Mutating an antibody Fv against a Tol-pal system-associated acyl-CoA thioesterase

The target, a Tol-pal system-associated acyl-CoA thioesterase from Zetaproteobacteria, has the sequence: MTGFIHTLDIRIYYEDTDHGGVVYYANYLKFMERARTELLRTGGFEQDRIEDEYDIMFAVTEAHLRYLKPARFNDLIRIETRIAKVRGARILFHQQALHLPDERLLVDAQIHVASITRAGKVRRLPEELRAFFQKHADISKEAT

The starting Fv is: VH: QVQLQESGPGLVKPSETLSLTCTVSGYSIKRGRIWNWIRQPFGKGLEWMGYIFGKDNTIFNPSLKNRVTISRDTSKNQFSLKLSSVTAADTAVYYCARVGNRDGIQYWGQGTTVTVSS VL: DIQMTQSPSSLSASVGDRVTITCRASQDIDDLLNWYQQKPGKAPKLLIYYADELQSGVPSRFSGSGSGTDYTFTISSLQPEDIATYFCQQSDDASYTFGGGTKLEIK

This is the structural model for those sequences.
């Protein structure tokens, strides 16, 4: 598997932590959402413009997170984002949080996203976006 | 209404680079969508060559890899094809085309014939 | 890449006949299949996208069906102006591929 990997580095502040001094588990979902938004930006896709142009919204339909090791105040973490699968109206992201500089794995996640209308009905990804996700998911299909 | 028009030399010598430009009117390339080059040898089928979209993202037909380049000039509302090291097998009608709002290649230029001959 | 096998390569039919053309993809393409009509000397014209969605302005005698790897294009009652070459094309893979085409003639 040699697909594109997007990275976003995040400094942990006290506001990100719980009473026990570690990143509150739900905040990893926020960090991962920021990373997905920035991934789109790298392709020239401002998410709000795409949503207005095509009358779609993105919804997380399922999130599987495994919390393997904690992060604490002042840690630098890296969110890695890979596109594992693109089909119809659905995208599967594989996202991981790594501690820097040692790159130890903190959180491993599979995030299922769907393209839906404002009325909440499933709608196929705009071809422009599907092509972008497919390019980054299918690099190994084009190589050899 | 969206209109596409191919332009460029109709005759190219073997081993040289074929260069074509598509001029787009009625739609700004900077706005988005997928912009294609497709060719058709006389009496034969259609061959997709590649496209450009988004922030200069490109995908090329693997059978033409290393020979094809697609670029755009948003200030002139144009996108271009370069095909290097041409042979007689590259003689064809060349189309520029845009994918529709949902899917399918909806808008086509009228095509331009390129002959590769000494 | 995804290979598209289109059949038949040529077809003769009478005005009023039901005409059927098929395309088979080398893998599941998730209904991301388009059909085009090309008349001599002209650019292709998009007729159908998403396997079965009729493009605006296309007569209702044209239709598409199928799923997975097997797709069918149908003209319910052939008209004289339908003489053309027809192509399928998949857009599921990042690299588009066309079928070999079907030349349709009137008997």
């Amino acid at each position: 598997m040699t697909g594109f990997i997007h990275t976003l580095d995040i400094r942990i502040y006290y506001e990100d932590t719980d009473h026990g001094g570690v990143v509150y588990y739900a905040n990893y979902l926020k960090f991962m959402e920021r990373a997905r938004t920035e991934l789109l930006r790298t392709g020239g896709f401002e998410q709000d413009r795409i949503e207005d142009e095509y009358d779609i919204m993105f919804a997380v339909t399922e999130a599987h997170l495994r919390y393997l090791k904690p992060a604490r105040f002042n840690d630098l973490i890296r969110i890695e984002t890979r596109i594992a699968k693109v089909r119809g109206a659905r995208i599967l992201f594989h996202q991981q949080a790594l501690h820097l500089p040692d790159e130890r794995l903190l959180v491993d996640a599979q995030i299922h996203v769907a393209s839906i209308t404002r009325a909440g009905k499933v709608r196929r990804l705009p071809e422009e976006l599907r092509a972008f996700f497919q390019k980054h998911a299918d690099i190994s299909k084009e190589a050899t | 209404q969206v209109q596409l028009q191919e332009s460029g030399p109709g005759l190219v010598k073997p081993s040289e680079t074929l260069s074509l430009t598509c001029t787009v009117s009625g739609y700004s390339i900077k706005r988005g969508r997928i912009w294609n080059w497709i060719r058709q040898p006389f009496g034969k089928g259609l061959e997709w060559m590649g496209y450009i979209f988004g922030k200069d993202n490109t995908i090329f037909n693997p059978s033409l890899k290393n020979r094809v380049t697609i670029s755009r000039d948003t200030s002139k509302n144009q996108f271009s094809l370069k095909l290097s090291s041409v042979t007689a097998a590259d003689t064809a009608v060349y189309y520029c085309a845009r994918v529709g709002n949902r899917d399918g290649i909806q808008y086509w230029g009228q095509g331009t014939t390129v002959t590769v001959s000494s | 890449d995804i290979q598209m096998t289109q059949s038949p390569s040529s077809l003769s039919a009478s005005v009023g006949d039901r005409v059927t053309i098929t395309c088979r993809a080398s893998q599941d393409i998730d209904d991301l299949l388009n059909w085009y009509q090309q008349k001599p000397g002209k650019a292709p014209k998009l007729l159908i996208y998403y396997a079965d969605e009729l493009q605006s302005g296309v007569p209702s005698r044209f239709s598409g069906s199928g799923s997975g790897t097997d797709y069918t294009f149908t003209i319910s009652s052939l008209q004289p102006e339908d003489i053309a070459t027809y192509f399928c094309q998949q857009s599921d893979d990042a690299s588009y591929t066309f079928g070999g085409g079907t030349k349709l003639e009137i008997k």

The site centres on the target helix carrying Glu127, Glu128, Arg130, Ala131, Phe132 and Lys135. VH also reaches Gly43, Glu53 and Tyr54, while VL faces the basic Arg87 and Arg124. Binder residues are marked VH or VL, unmarked residues belong to the target, and numbering is sequential along each chain. All structures and binding outcomes here are computed predictions, not measurements.

The first step combines VH T58L and VL L32N. Versus the start, this variant is predicted to bind about equally well, and it is not kept. In CDR-L1, VL Asn32 preserves the leucine's contact with Arg130, and its amide adds a hydrogen bond to Arg124. VH residue 58 only grazes Lys135 in either form.

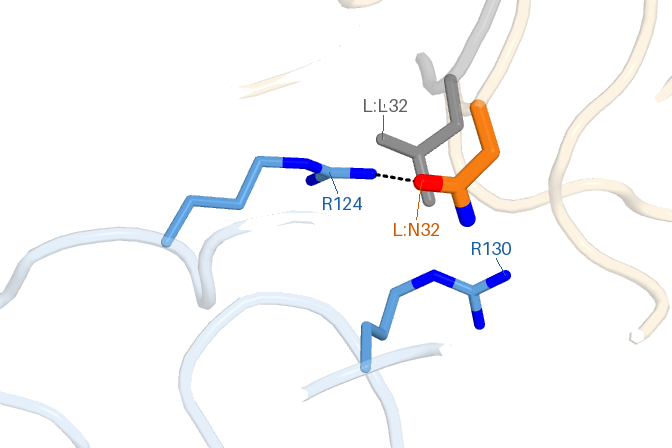
VL L32N with Arg124 and Arg130, showing the old side chain in gray, the new in orange and target residues in blue. Each close-up shows one of several predicted models, with close polar atoms joined by dashes; the description keeps to bonds found in a majority of the models.

Next come VH T58S and VL D28F, whose predicted effect is to weaken binding. VL Asp28 forms a salt bridge with Arg87, whereas the uncharged phenylalanine offers only a backbone hydrogen bond. VH Ser58 makes no lasting contact. The pose also changes, so the lost charge pair is only one possible cause.

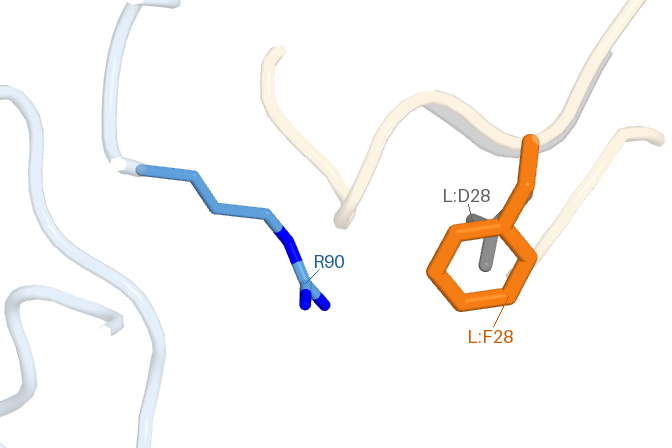
VL D28F with Arg90, the old binder superimposed on the new pose.

VH N57D, VL D30E and VL D93N together are a setback in modelled binding. VH Asp57 trades a hydrogen bond to the Gly43 backbone for a salt bridge with Lys135, and VL Asn93 removes a negative charge near Asp138. VL Glu30, however, loses the Arg124 salt bridge and the hydrogen bond to the Gly88 backbone, suggesting that the shorter aspartate fits this basic patch better.

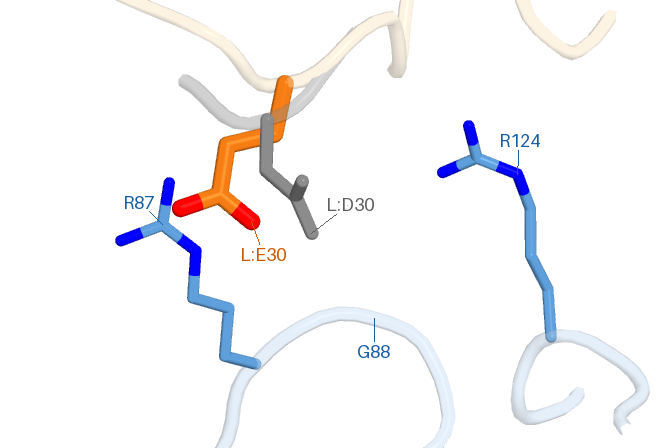
VL D30E with Arg87, Gly88 and Arg124.

Pairing VH N57E with VL L32N renders the Fv a stronger predicted binder, and both are carried forward. In CDR-H2, VH Glu57 leaves Gly43 to form a salt bridge with Lys135 and a hydrogen bond with His136, which aspartate does not reach. VL Asn32 again bonds to Arg124. Its neutral showing in the first step points to the glutamate, although neither mutation is tested alone.

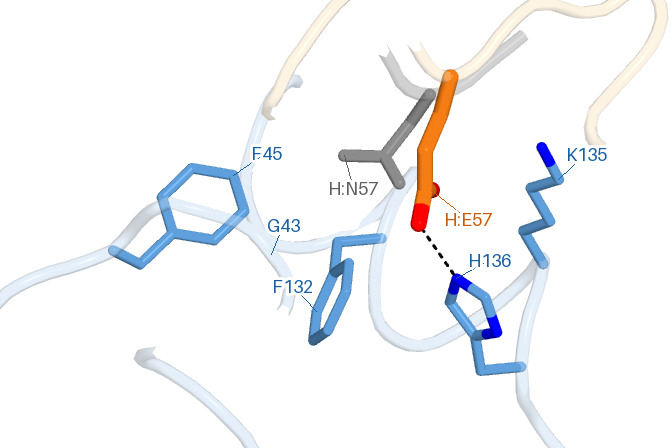
VH N57E with Gly43, Phe45, Phe132, Lys135 and His136.

VH F53W with VL D92G appears, in the predictions, to compromise binding. VH Phe53 lies against Ala131, Phe132 and Lys135, but tryptophan retains only Lys135, perhaps because its larger ring cannot settle on the helix. VL Gly92 loses a backbone hydrogen bond to Arg130, and VH Glu57 loses its bond to His136.

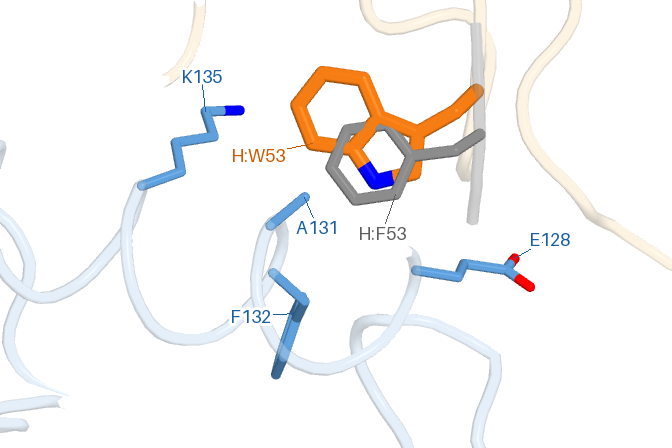
VH F53W with Glu128, Ala131, Phe132 and Lys135.

Versus the best design so far, the variant with VH R31K, Y51K and D103E is expected to be the weaker binder. VH Lys31 stays positive but gives up the Glu53 salt bridge for a backbone hydrogen bond to Arg49. VH Glu103 gains a salt bridge with Arg130 yet remains beside the like-charged Glu127. VH Lys51, like the tyrosine, scarcely meets Ala131, so contacts reveal little about its role.

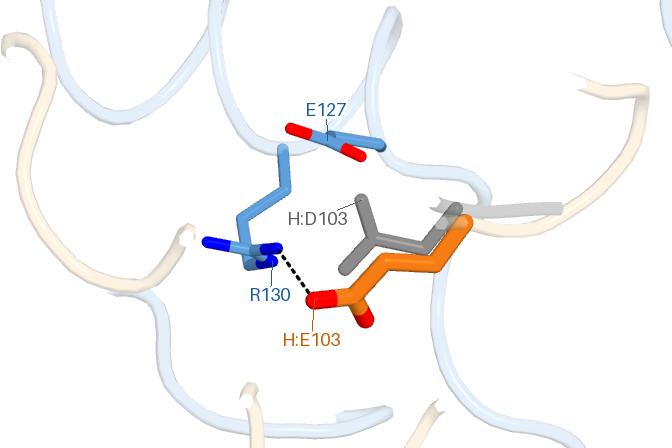
VH D103E with Glu127 and Arg130.

VH G54S, VH E57D and VL Y96R amount to neither a gain nor a loss in predicted binding, and are not adopted. VH Ser54 adds a hydrogen bond to the Gly43 backbone, and VL Arg96 turns a hydrogen bond with Glu127 into a salt bridge. VH Asp57 holds Lys135 but releases His136, while VH Ile59 leaves Lys135. These changes plausibly cancel.

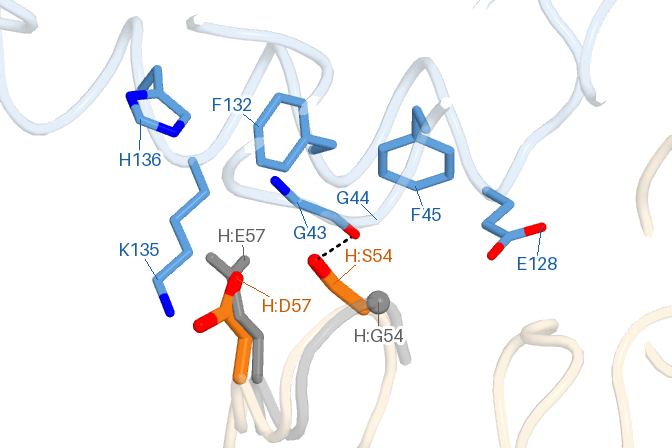
VH E57D and G54S with Gly43, Gly44, Phe45, Glu128, Phe132, Lys135 and His136.

What VH K55E and VL N32Y do to modelled binding is weaken it. VH Glu55 still touches Gly43 and Gly44 but lacks the main-chain hydrogen bond to Gly43. VL Tyr32 keeps the Arg124 bond and rests against Arg124 and Arg130, yet VL Asp28 and VL Asp30 both lose their salt bridges with Arg87. The bulky ring may displace CDR-L1.

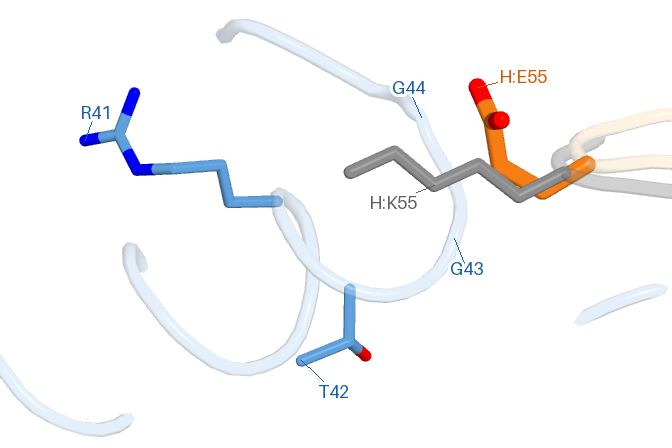
VH K55E with Arg41, Thr42, Gly43 and Gly44.

VH Y51F, F53H and T58G, all in CDR-H2, render the Fv a far weaker predicted binder. The model cannot place this variant reliably, so its contacts are unknown. Beforehand, VH Tyr51 skims Ala131, VH Phe53 covers Ala131, Phe132 and Lys135, and the VH Thr58 backbone bonds to Lys135. A polar histidine and a flexible glycine could each unsettle that arrangement.

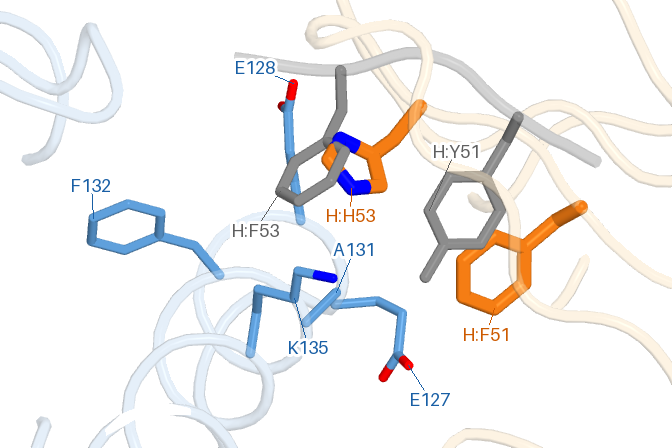
VH F53H and Y51F with Glu127, Glu128, Ala131, Phe132 and Lys135.

VH K55A with VL A94L appears to boost computed binding, and both are kept. In CDR-L3, VL Ala94 has no persistent contact, whereas leucine reaches Ala131, Gln134 and Lys135, plausibly adding nonpolar packing along the helix. VH Ala55 lets go of Gly44 but keeps the main-chain bond to Gly43, which evidently does not require lysine.

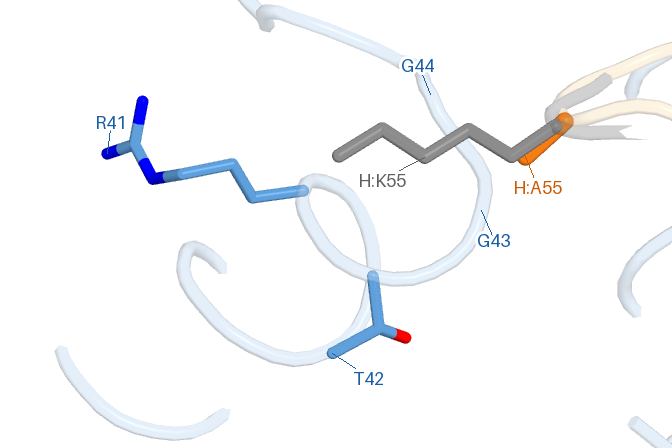
VH K55A with Arg41, Thr42, Gly43 and Gly44.

Against the best design so far, the variant with VH I59Y, VH D103Y and VL Y50F is predicted to bind far more weakly. VL Phe50 stays against Arg124 but, lacking the hydroxyl, loses the hydrogen bond to the Leu125 backbone. VH Tyr103 leaves Glu127 and bonds to the backbones of Arg124 and Leu125. VH Tyr59 still contacts Lys135, though nearby VH Glu57 loses His136. These exchanges do not fully explain so large a drop.

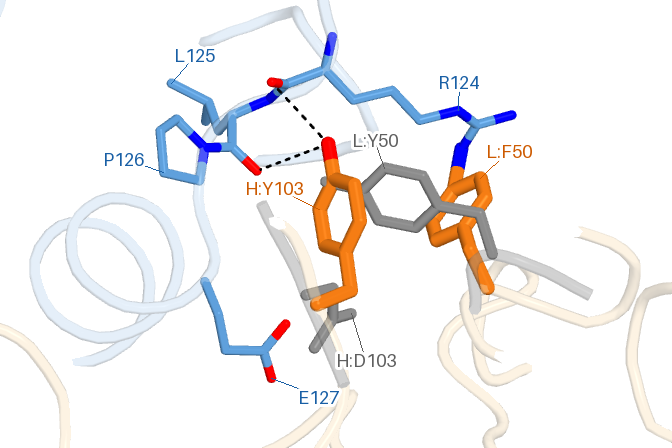
VH D103Y and VL Y50F with Arg124, Leu125, Pro126 and Glu127.

VH G32A, VH G54A and VL L94F are a large step backward in predicted binding. VL Phe94 touches the same residues as the leucine. VH Ala32 meets Phe45, and VH Ala54 meets Gly43 but loses the glycine's backbone hydrogen bond to Glu128, from which VH Phe53 also withdraws. The added methyl groups may distort loops that rely on glycine's conformational freedom.

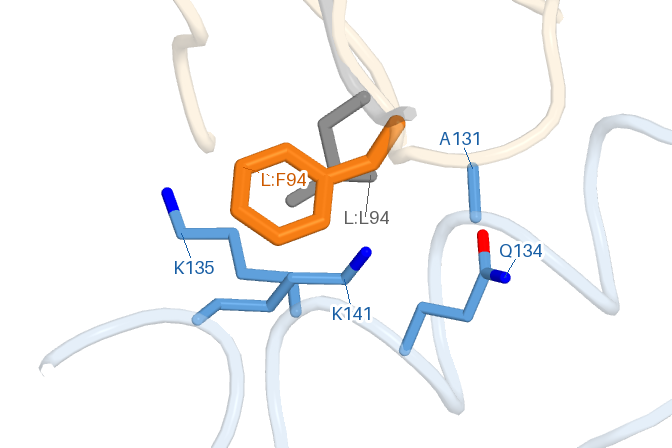
VL L94F with Ala131, Gln134, Lys135 and Lys141.

VH R33G, I34V and D103G render the Fv a stronger binder in the model, and all are carried forward. VH Gly103 removes a carboxylate beside Glu127, probably easing repulsion. VH Gly33 gives up the arginine's contacts with Glu53 and Tyr54 but keeps its backbone bond to Glu128, and VH Tyr27 and VH Asn101 now engage Glu53, perhaps using the vacated space. VH Val34, like the isoleucine, sits against Glu127 and Glu128.

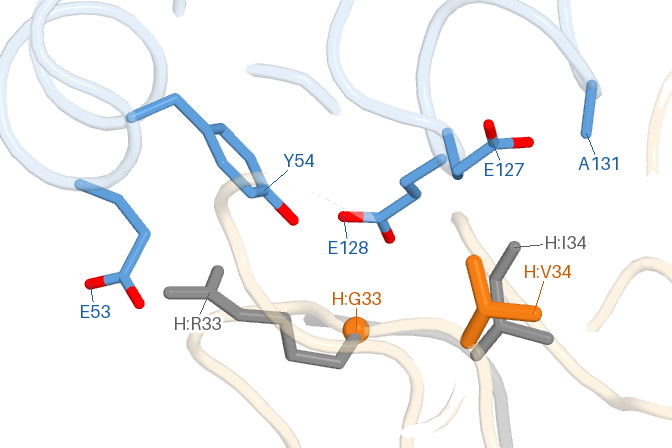
VH R33G and I34V with Glu53, Tyr54, Glu127, Glu128 and Ala131.

VH R31Y with VL S91T appears neutral for predicted binding, and neither is kept. VH Tyr31 exchanges the Glu53 salt bridge for contact with Arg49, possibly tolerable because other VH residues now hold Glu53. VL Thr91 preserves the backbone hydrogen bond to Arg130, although VL Asn32 loses its own bond to that arginine.

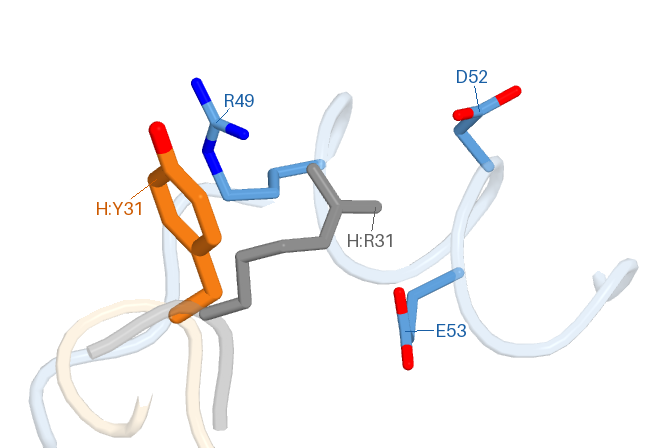
VH R31Y with Arg49, Asp52 and Glu53.

The best design overall comes from the thirteenth step and carries VH R33G, I34V, K55A, N57E and D103G with VL L32N and A94L. It is predicted to bind far better than the start, through a confidently modelled interface.

Its sequence is: VH: QVQLQESGPGLVKPSETLSLTCTVSGYSIKRGGVWNWIRQPFGKGLEWMGYIFGADETIFNPSLKNRVTISRDTSKNQFSLKLSSVTAADTAVYYCARVGNRGGIQYWGQGTTVTVSS VL: DIQMTQSPSSLSASVGDRVTITCRASQDIDDNLNWYQQKPGKAPKLLIYYADELQSGVPSRFSGSGSGTDYTFTISSLQPEDIATYFCQQSDDLSYTFGGGTKLEIK

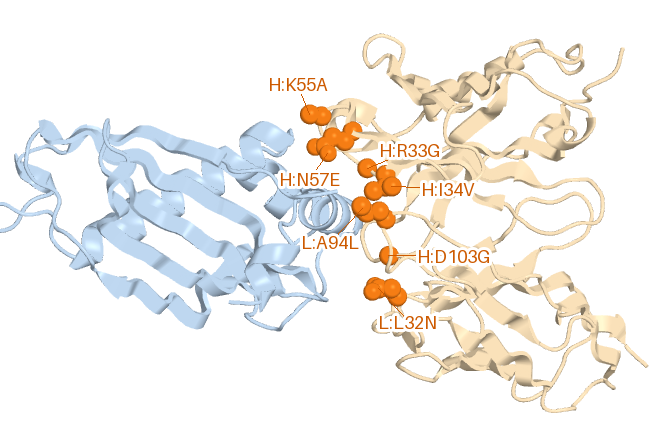
The final complex, with the target in pale blue, the binder in pale orange and side chains that differ from the start as orange spheres.

The predictions favor nonpolar cover on the helix around Ala131 and Lys135, supplied by VH Phe53, VH Ile59 and VL Leu94, with an acid at VH 57 long enough to reach both Lys135 and His136. Around Arg87 and Arg124 they favor aspartates at VL 28 and 30, a compact residue such as asparagine at VL 32, and tyrosine at VL 50. Glu53 suits polar or basic partners such as VH Tyr27, VH Arg98 and VH Asn101. Small residues suffice at VH 33, 54 and 55, where the backbone bonds to Glu128 or Gly43, and glycine at VH 103 keeps negative charge away from Glu127.

Because every step combines mutations, these preferences remain inferences. With that caution, the predictions argue against breaking the Arg87 salt bridges, putting tryptophan or histidine at VH 53, placing an acid or a bulky ring at VH 103, and replacing the glycines at VH 32 and 54 with alanine.